Biochemist: The target is a thioredoxin domain-containing protein from Dikarya.

Target sequence: MSGLVDKLKPHKPLHEGAKVPDGTLLKEDNPEQATVDLSKIGGKYIIIGVPGAFTPPCSSHVPGFVEQASQFAEKGIKGIYVVGVNDQFTMAAWKEKLGADKAENVHFLADDTNSFTKQAGMDFDATGLLGGVRSQRYAAIVEDGTVKSVWVEDQAPSVTVTSADNVLKAL

Starting minibinder: HLPDLAALSDDEFFALRDRLIERYADDRAAWPFYEQIESFAAQYDYYKKRGSSKAAAVRERLIALIERFYDEVVLPRLQ

Structural biologist: All structures and binding effects here are computed rather than measured, and may be mistaken.

Biochemist: Is the binder's Y34F variant a weaker or stronger partner for the target?

Structural biologist: Apparently neither, by prediction. Y34 rests against target F54, whereas phenylalanine, lacking the hydroxyl, only grazes target P56. Binder E35 also loses its hydrogen bond to the backbone of target A53. The starting sequence remains the working design.

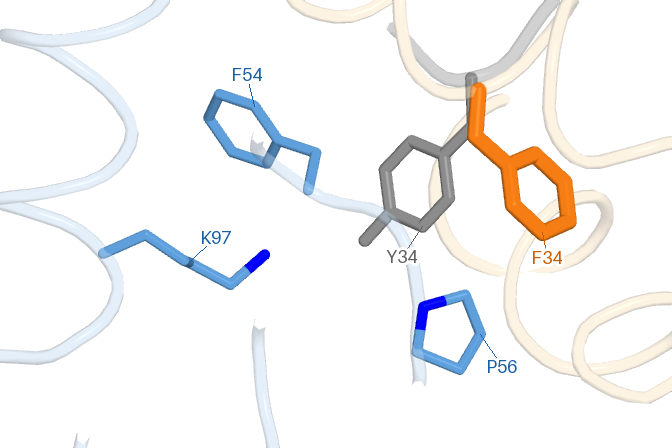
Y34F near target F54, P56 and K97, with the old side chain gray, the new one orange and target residues blue. Here and below, any dashes link polar atoms that lie close in one sampled model; the discussion ignores those that don't recur across predictions.

Biochemist: Do R17M, A25R and E38Q together bring a gain of affinity?

Structural biologist: No, predicted affinity is about unchanged, and none is kept. Binder position 17 makes no lasting contact, and 25 still just brushes target P56. Q38 lies against target F54 as glutamate does, suggesting that this contact needs no negative charge. Binder E35 loses touch with target G52 and A53.

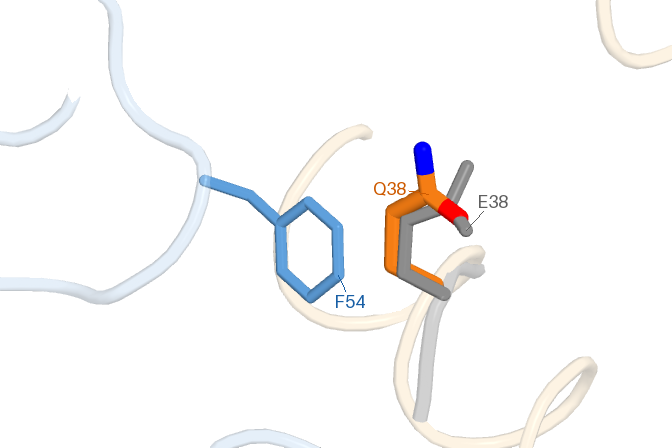
E38Q beside target F54.

Biochemist: True or false: combining W31L, E35F and E38T weakens binding.

Structural biologist: True, it is predicted to weaken, so all are dropped. In the working design, W31 covers target T55, P56, P57 and L129, while E35 hydrogen-bonds to target A53 and N86 and forms a salt bridge with target R134. The variant cannot be placed reliably. Losing the broad ring or the charge could hurt, as could shortening binder residue 38.

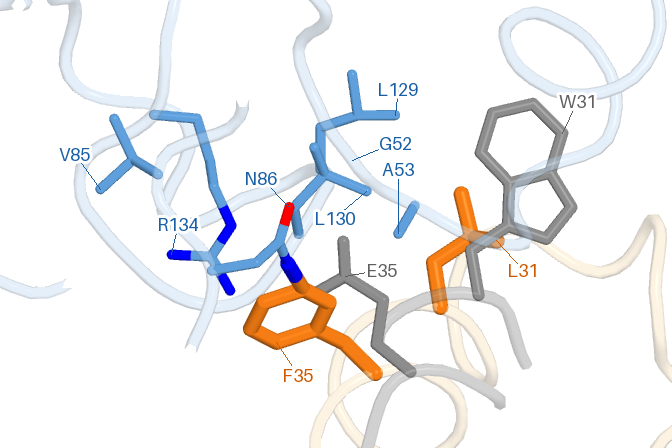
E35F and W31L with target A53, N86, L129 and R134.

Biochemist: Does Q43H with Y46R make a weaker or stronger partner?

Structural biologist: Weaker, the prediction suggests, and neither stays. Both original residues lean on target F89, and binder Y46 also meets target P31 and hydrogen-bonds to target E32. Arginine might seem suited to that glutamate, but it sacrifices an aromatic ring. With no dependable bound structure, the cause stays open.

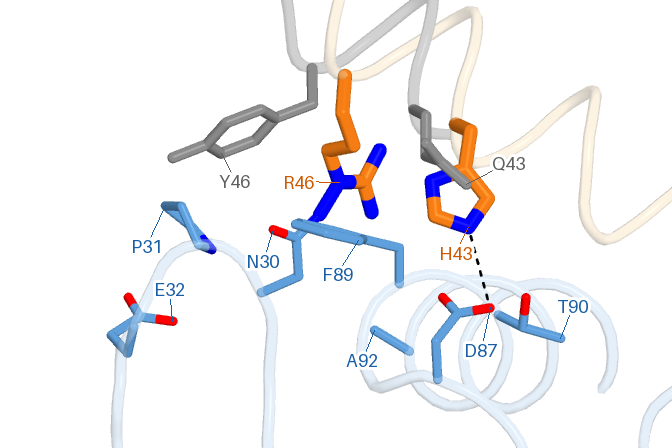
Y46R and Q43H with target P31, E32 and F89.

Biochemist: Is A25Y a gain-of-affinity substitution?

Structural biologist: Yes, predicted affinity improves. Alanine in this binder loop hardly reaches target P56, while tyrosine settles against it. Aromatic faces pair well with proline rings, which probably explains the gain. A25Y enters the working design.

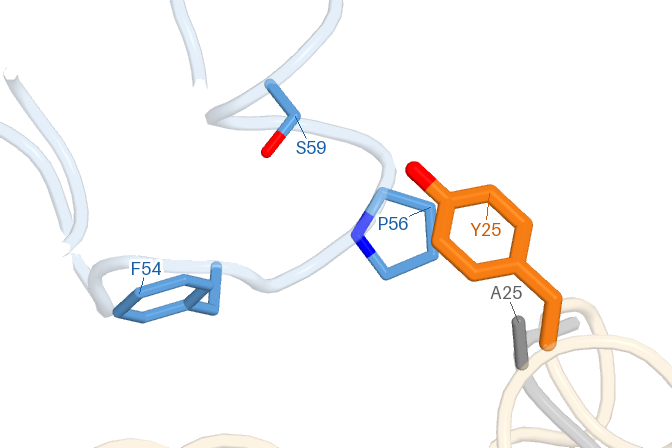
A25Y with target F54, P56 and S59.

Biochemist: True or false: E38R makes a weaker binder.

Structural biologist: True, as modelled, so E38 stays. Glutamate sits against target F54, while arginine's placement is uncertain. Since glutamine appears tolerated in the earlier combination, the trouble may be added length or positive charge rather than loss of the acid.

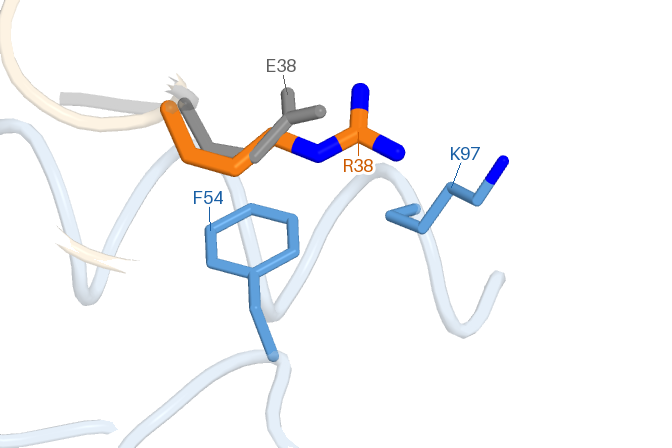
E38R with target F54 and K97.

Biochemist: Is a variant pairing E38R with A42L weaker or stronger?

Structural biologist: Much weaker in the prediction, and it is set aside. Binder A42 tucks its methyl group against target F89, where leucine may be too bulky. The drop exceeds that for E38R alone, implicating A42L, although there is no trustworthy structure to show a clash.

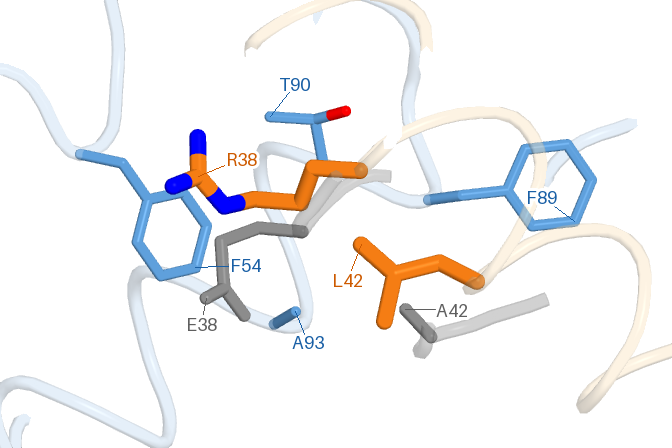
A42L and E38R with target F54, F89, T90 and A93.

Biochemist: Does P32M raise affinity?

Structural biologist: No, computed affinity is much the same. Methionine contacts target L130 just as proline does, and its longer, flexible side chain finds no additional partner. The working design keeps proline.

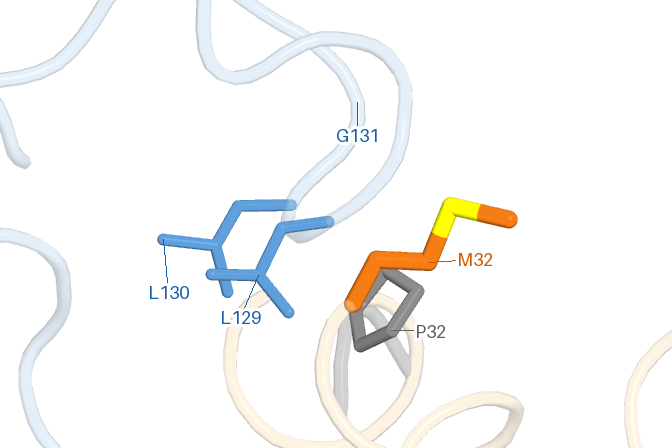
P32M with target L129, L130 and G131.

Biochemist: True or false: P32V weakens binding.

Structural biologist: False; predicted binding barely shifts, and valine is not adopted. It too rests on target L130, which seems to accept nonpolar neighbours of quite different shapes.

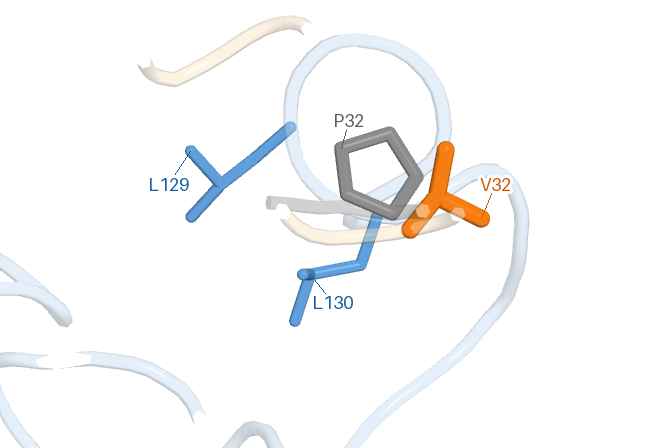
P32V with target L129 and L130.

Biochemist: Is the variant with P32K and E35D a weaker or stronger partner?

Structural biologist: Stronger, by prediction, and both carry forward. K32 keeps the contact with target L130, presumably through its hydrocarbon stem. The shorter D35 gives up packing against target G52 and T55 but retains the hydrogen bond to target N86 and the salt bridge to target R134. Binder R28 also regains its starting contact with target P157. This round cannot assign credit to either substitution.

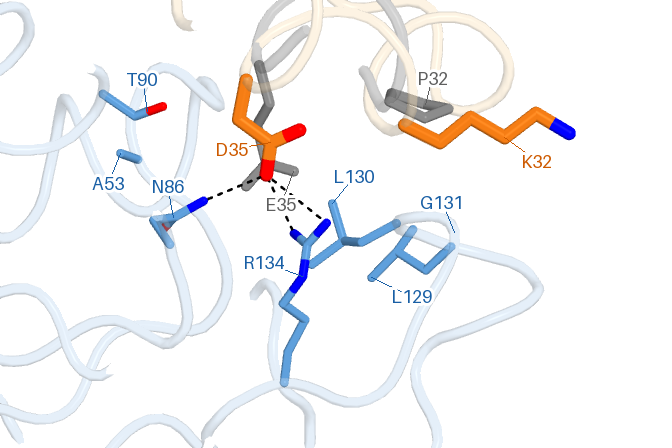
E35D and P32K with target N86, L130 and R134.

Biochemist: Do R28W and Q43D together improve affinity?

Structural biologist: No, they sharply reduce predicted affinity and are discarded. Binder R28 lies along target P157, and Q43 along target F89. A rigid tryptophan may fit poorly, or a short, charged aspartate may suit the aromatic neighbour badly. The variant's binding geometry is too uncertain to decide.

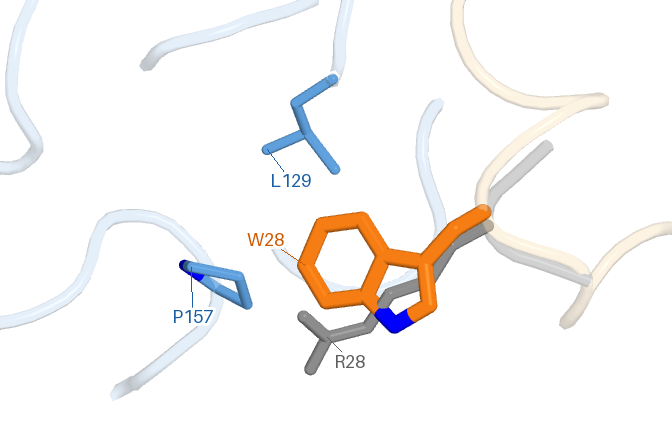
R28W laid onto the earlier design's pose, with target L129 and P157.

Biochemist: True or false: Y25V makes a weaker binder.

Structural biologist: True, it is expected to bind more weakly. Valine only skims target P56, which tyrosine covers. Being hydrophobic is apparently insufficient without the ring's reach, so Y25 stays.

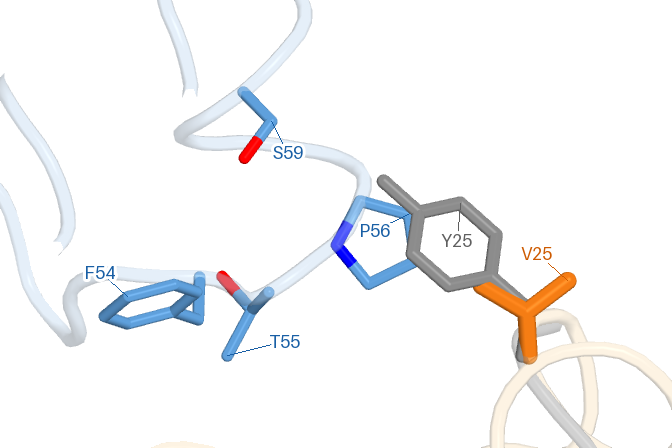
Y25V with target F54, T55, P56 and S59.

Biochemist: On the current working design, is Y34F weaker or stronger?

Structural biologist: Stronger, the modelling suggests, and it is kept. Here both tyrosine and phenylalanine sit against target P56, so the contacts alone don't explain the gain. The same substitution is neutral in the first round; the intervening changes may position the ring where losing its hydroxyl helps.

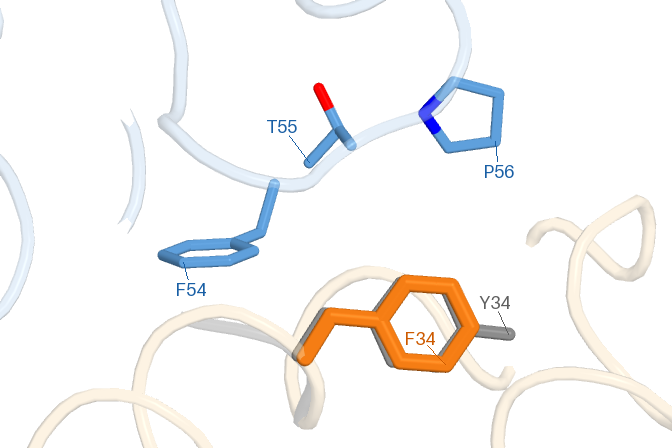
Y34F with target F54, T55 and P56.

Biochemist: Is Y25G a gain-of-affinity substitution?

Structural biologist: No, predicted affinity falls steeply, and tyrosine remains. Glycine leaves target P56 almost untouched and may also loosen the binder's loop. That could explain why it fares worse than valine does against its own working design.

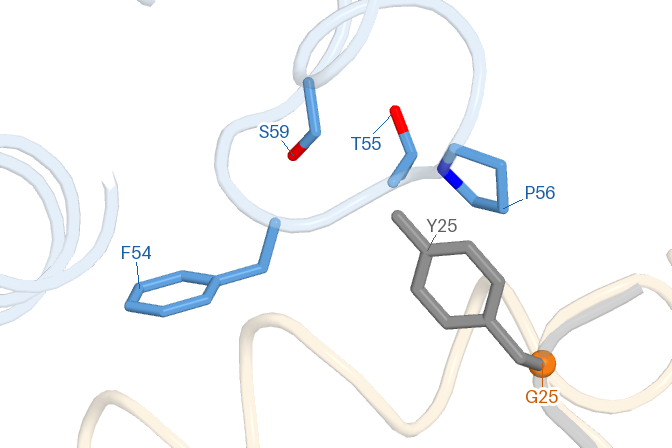
Y25G with target F54, T55, P56 and S59.

Biochemist: True or false: W31S with D35N weakens binding.

Structural biologist: True, and the predicted loss is large, so neither is retained. Binder W31 now spans target P56, P57, L129 and P157, a nonpolar surface that serine could hardly cover. Asparagine at 35 can still hydrogen-bond but lacks the charge to pair with target R134. No reliable complex emerges, and either change could be responsible.

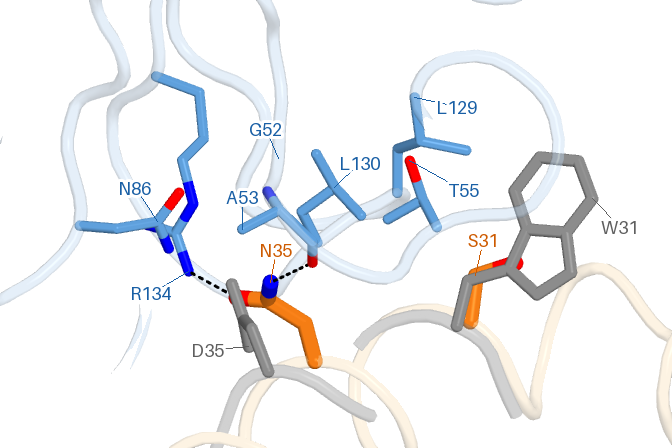
D35N and W31S with target T55, N86, L129 and R134.

Biochemist: Is the S39Q variant a weaker or stronger partner?

Structural biologist: Far weaker, as computed, so serine stays. Its small hydroxyl hydrogen-bonds to target D87 and T90. Glutamine still bonds to D87 and presses against it, but loses T90, probably because it is too long to bridge them.

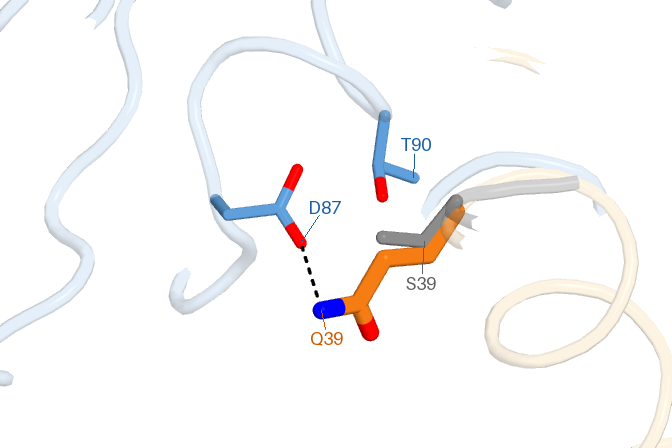
S39Q with target D87 and T90.

Biochemist: Does S39D bring a gain of affinity?

Structural biologist: No, modelled affinity drops greatly, and serine again stays. The bound arrangement is unclear, but aspartate would put a negative charge beside target D87, likely replacing a hydrogen bond with repulsion.

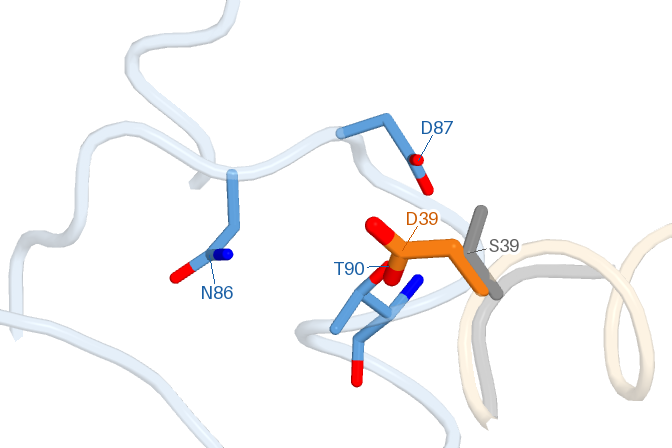
S39D laid onto the earlier design's pose, with target N86, D87 and T90.

Biochemist: True or false: F13L, Q36R and V58A together make a weaker binder.

Structural biologist: False, it is predicted to become stronger, and all are kept. They lie in the binder's first, second and third helices respectively, and none touches the target consistently before or after. Contacts don't explain this result; an effect on the binder's own fold is only a possibility.

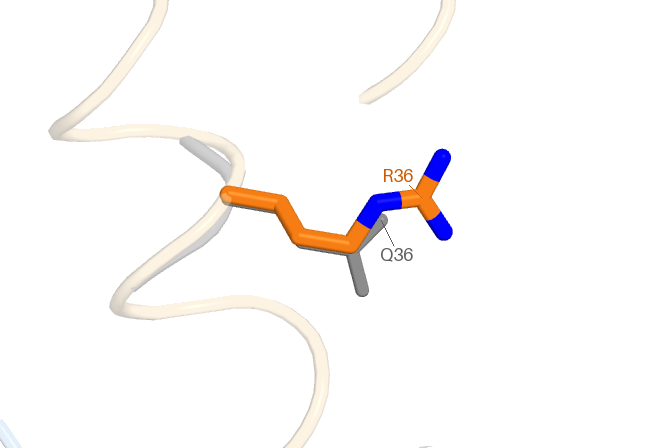
Q36R, with no target residue close enough to be drawn.

Biochemist: Which design ranks best overall?

Structural biologist: The one carrying F13L, A25Y, P32K, Y34F, E35D, Q36R and V58A. It ranks far above the start, and its interface is predicted with confidence.

Final sequence: HLPDLAALSDDELFALRDRLIERYYDDRAAWKFFDRIESFAAQYDYYKKRGSSKAAAARERLIALIERFYDEVVLPRLQ

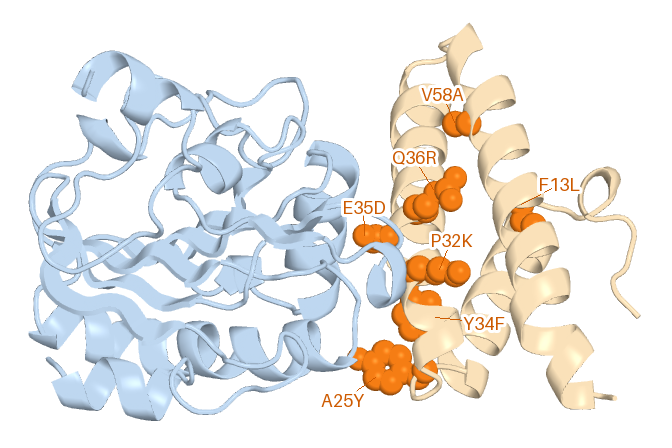
The whole final complex, with the target pale blue, the binder pale orange and side chains that differ from the start as orange spheres.

Biochemist: What does this target want from a binder?

Structural biologist: The predictions favor an interface carried by the binder's second helix and the loop before it. Aromatic side chains at binder positions 25, 31 and 34 gather around target P56, with W31 extending to target P57 and L129, and F34 to target F54. Nearby, binder R28 lies against target L129 and P157, while binder position 32 accepts varied side chains against target L130.

For polar contacts, they favor an acid at binder position 35, facing target N86 and R134, and a small hydroxyl at 39, bridging target D87 and T90. Target F89 is surrounded by binder A42, Q43, Y46 and Y47, with Y46 also hydrogen-bonding to target E32.

They most clearly disfavor small residues at binder position 25, arginine at 38, and glutamine or aspartate at 39. Shrinking binder W31, neutralizing 35, enlarging A42 or replacing R28, Q43 or Y46 also looks risky, though that evidence comes only from combined substitutions.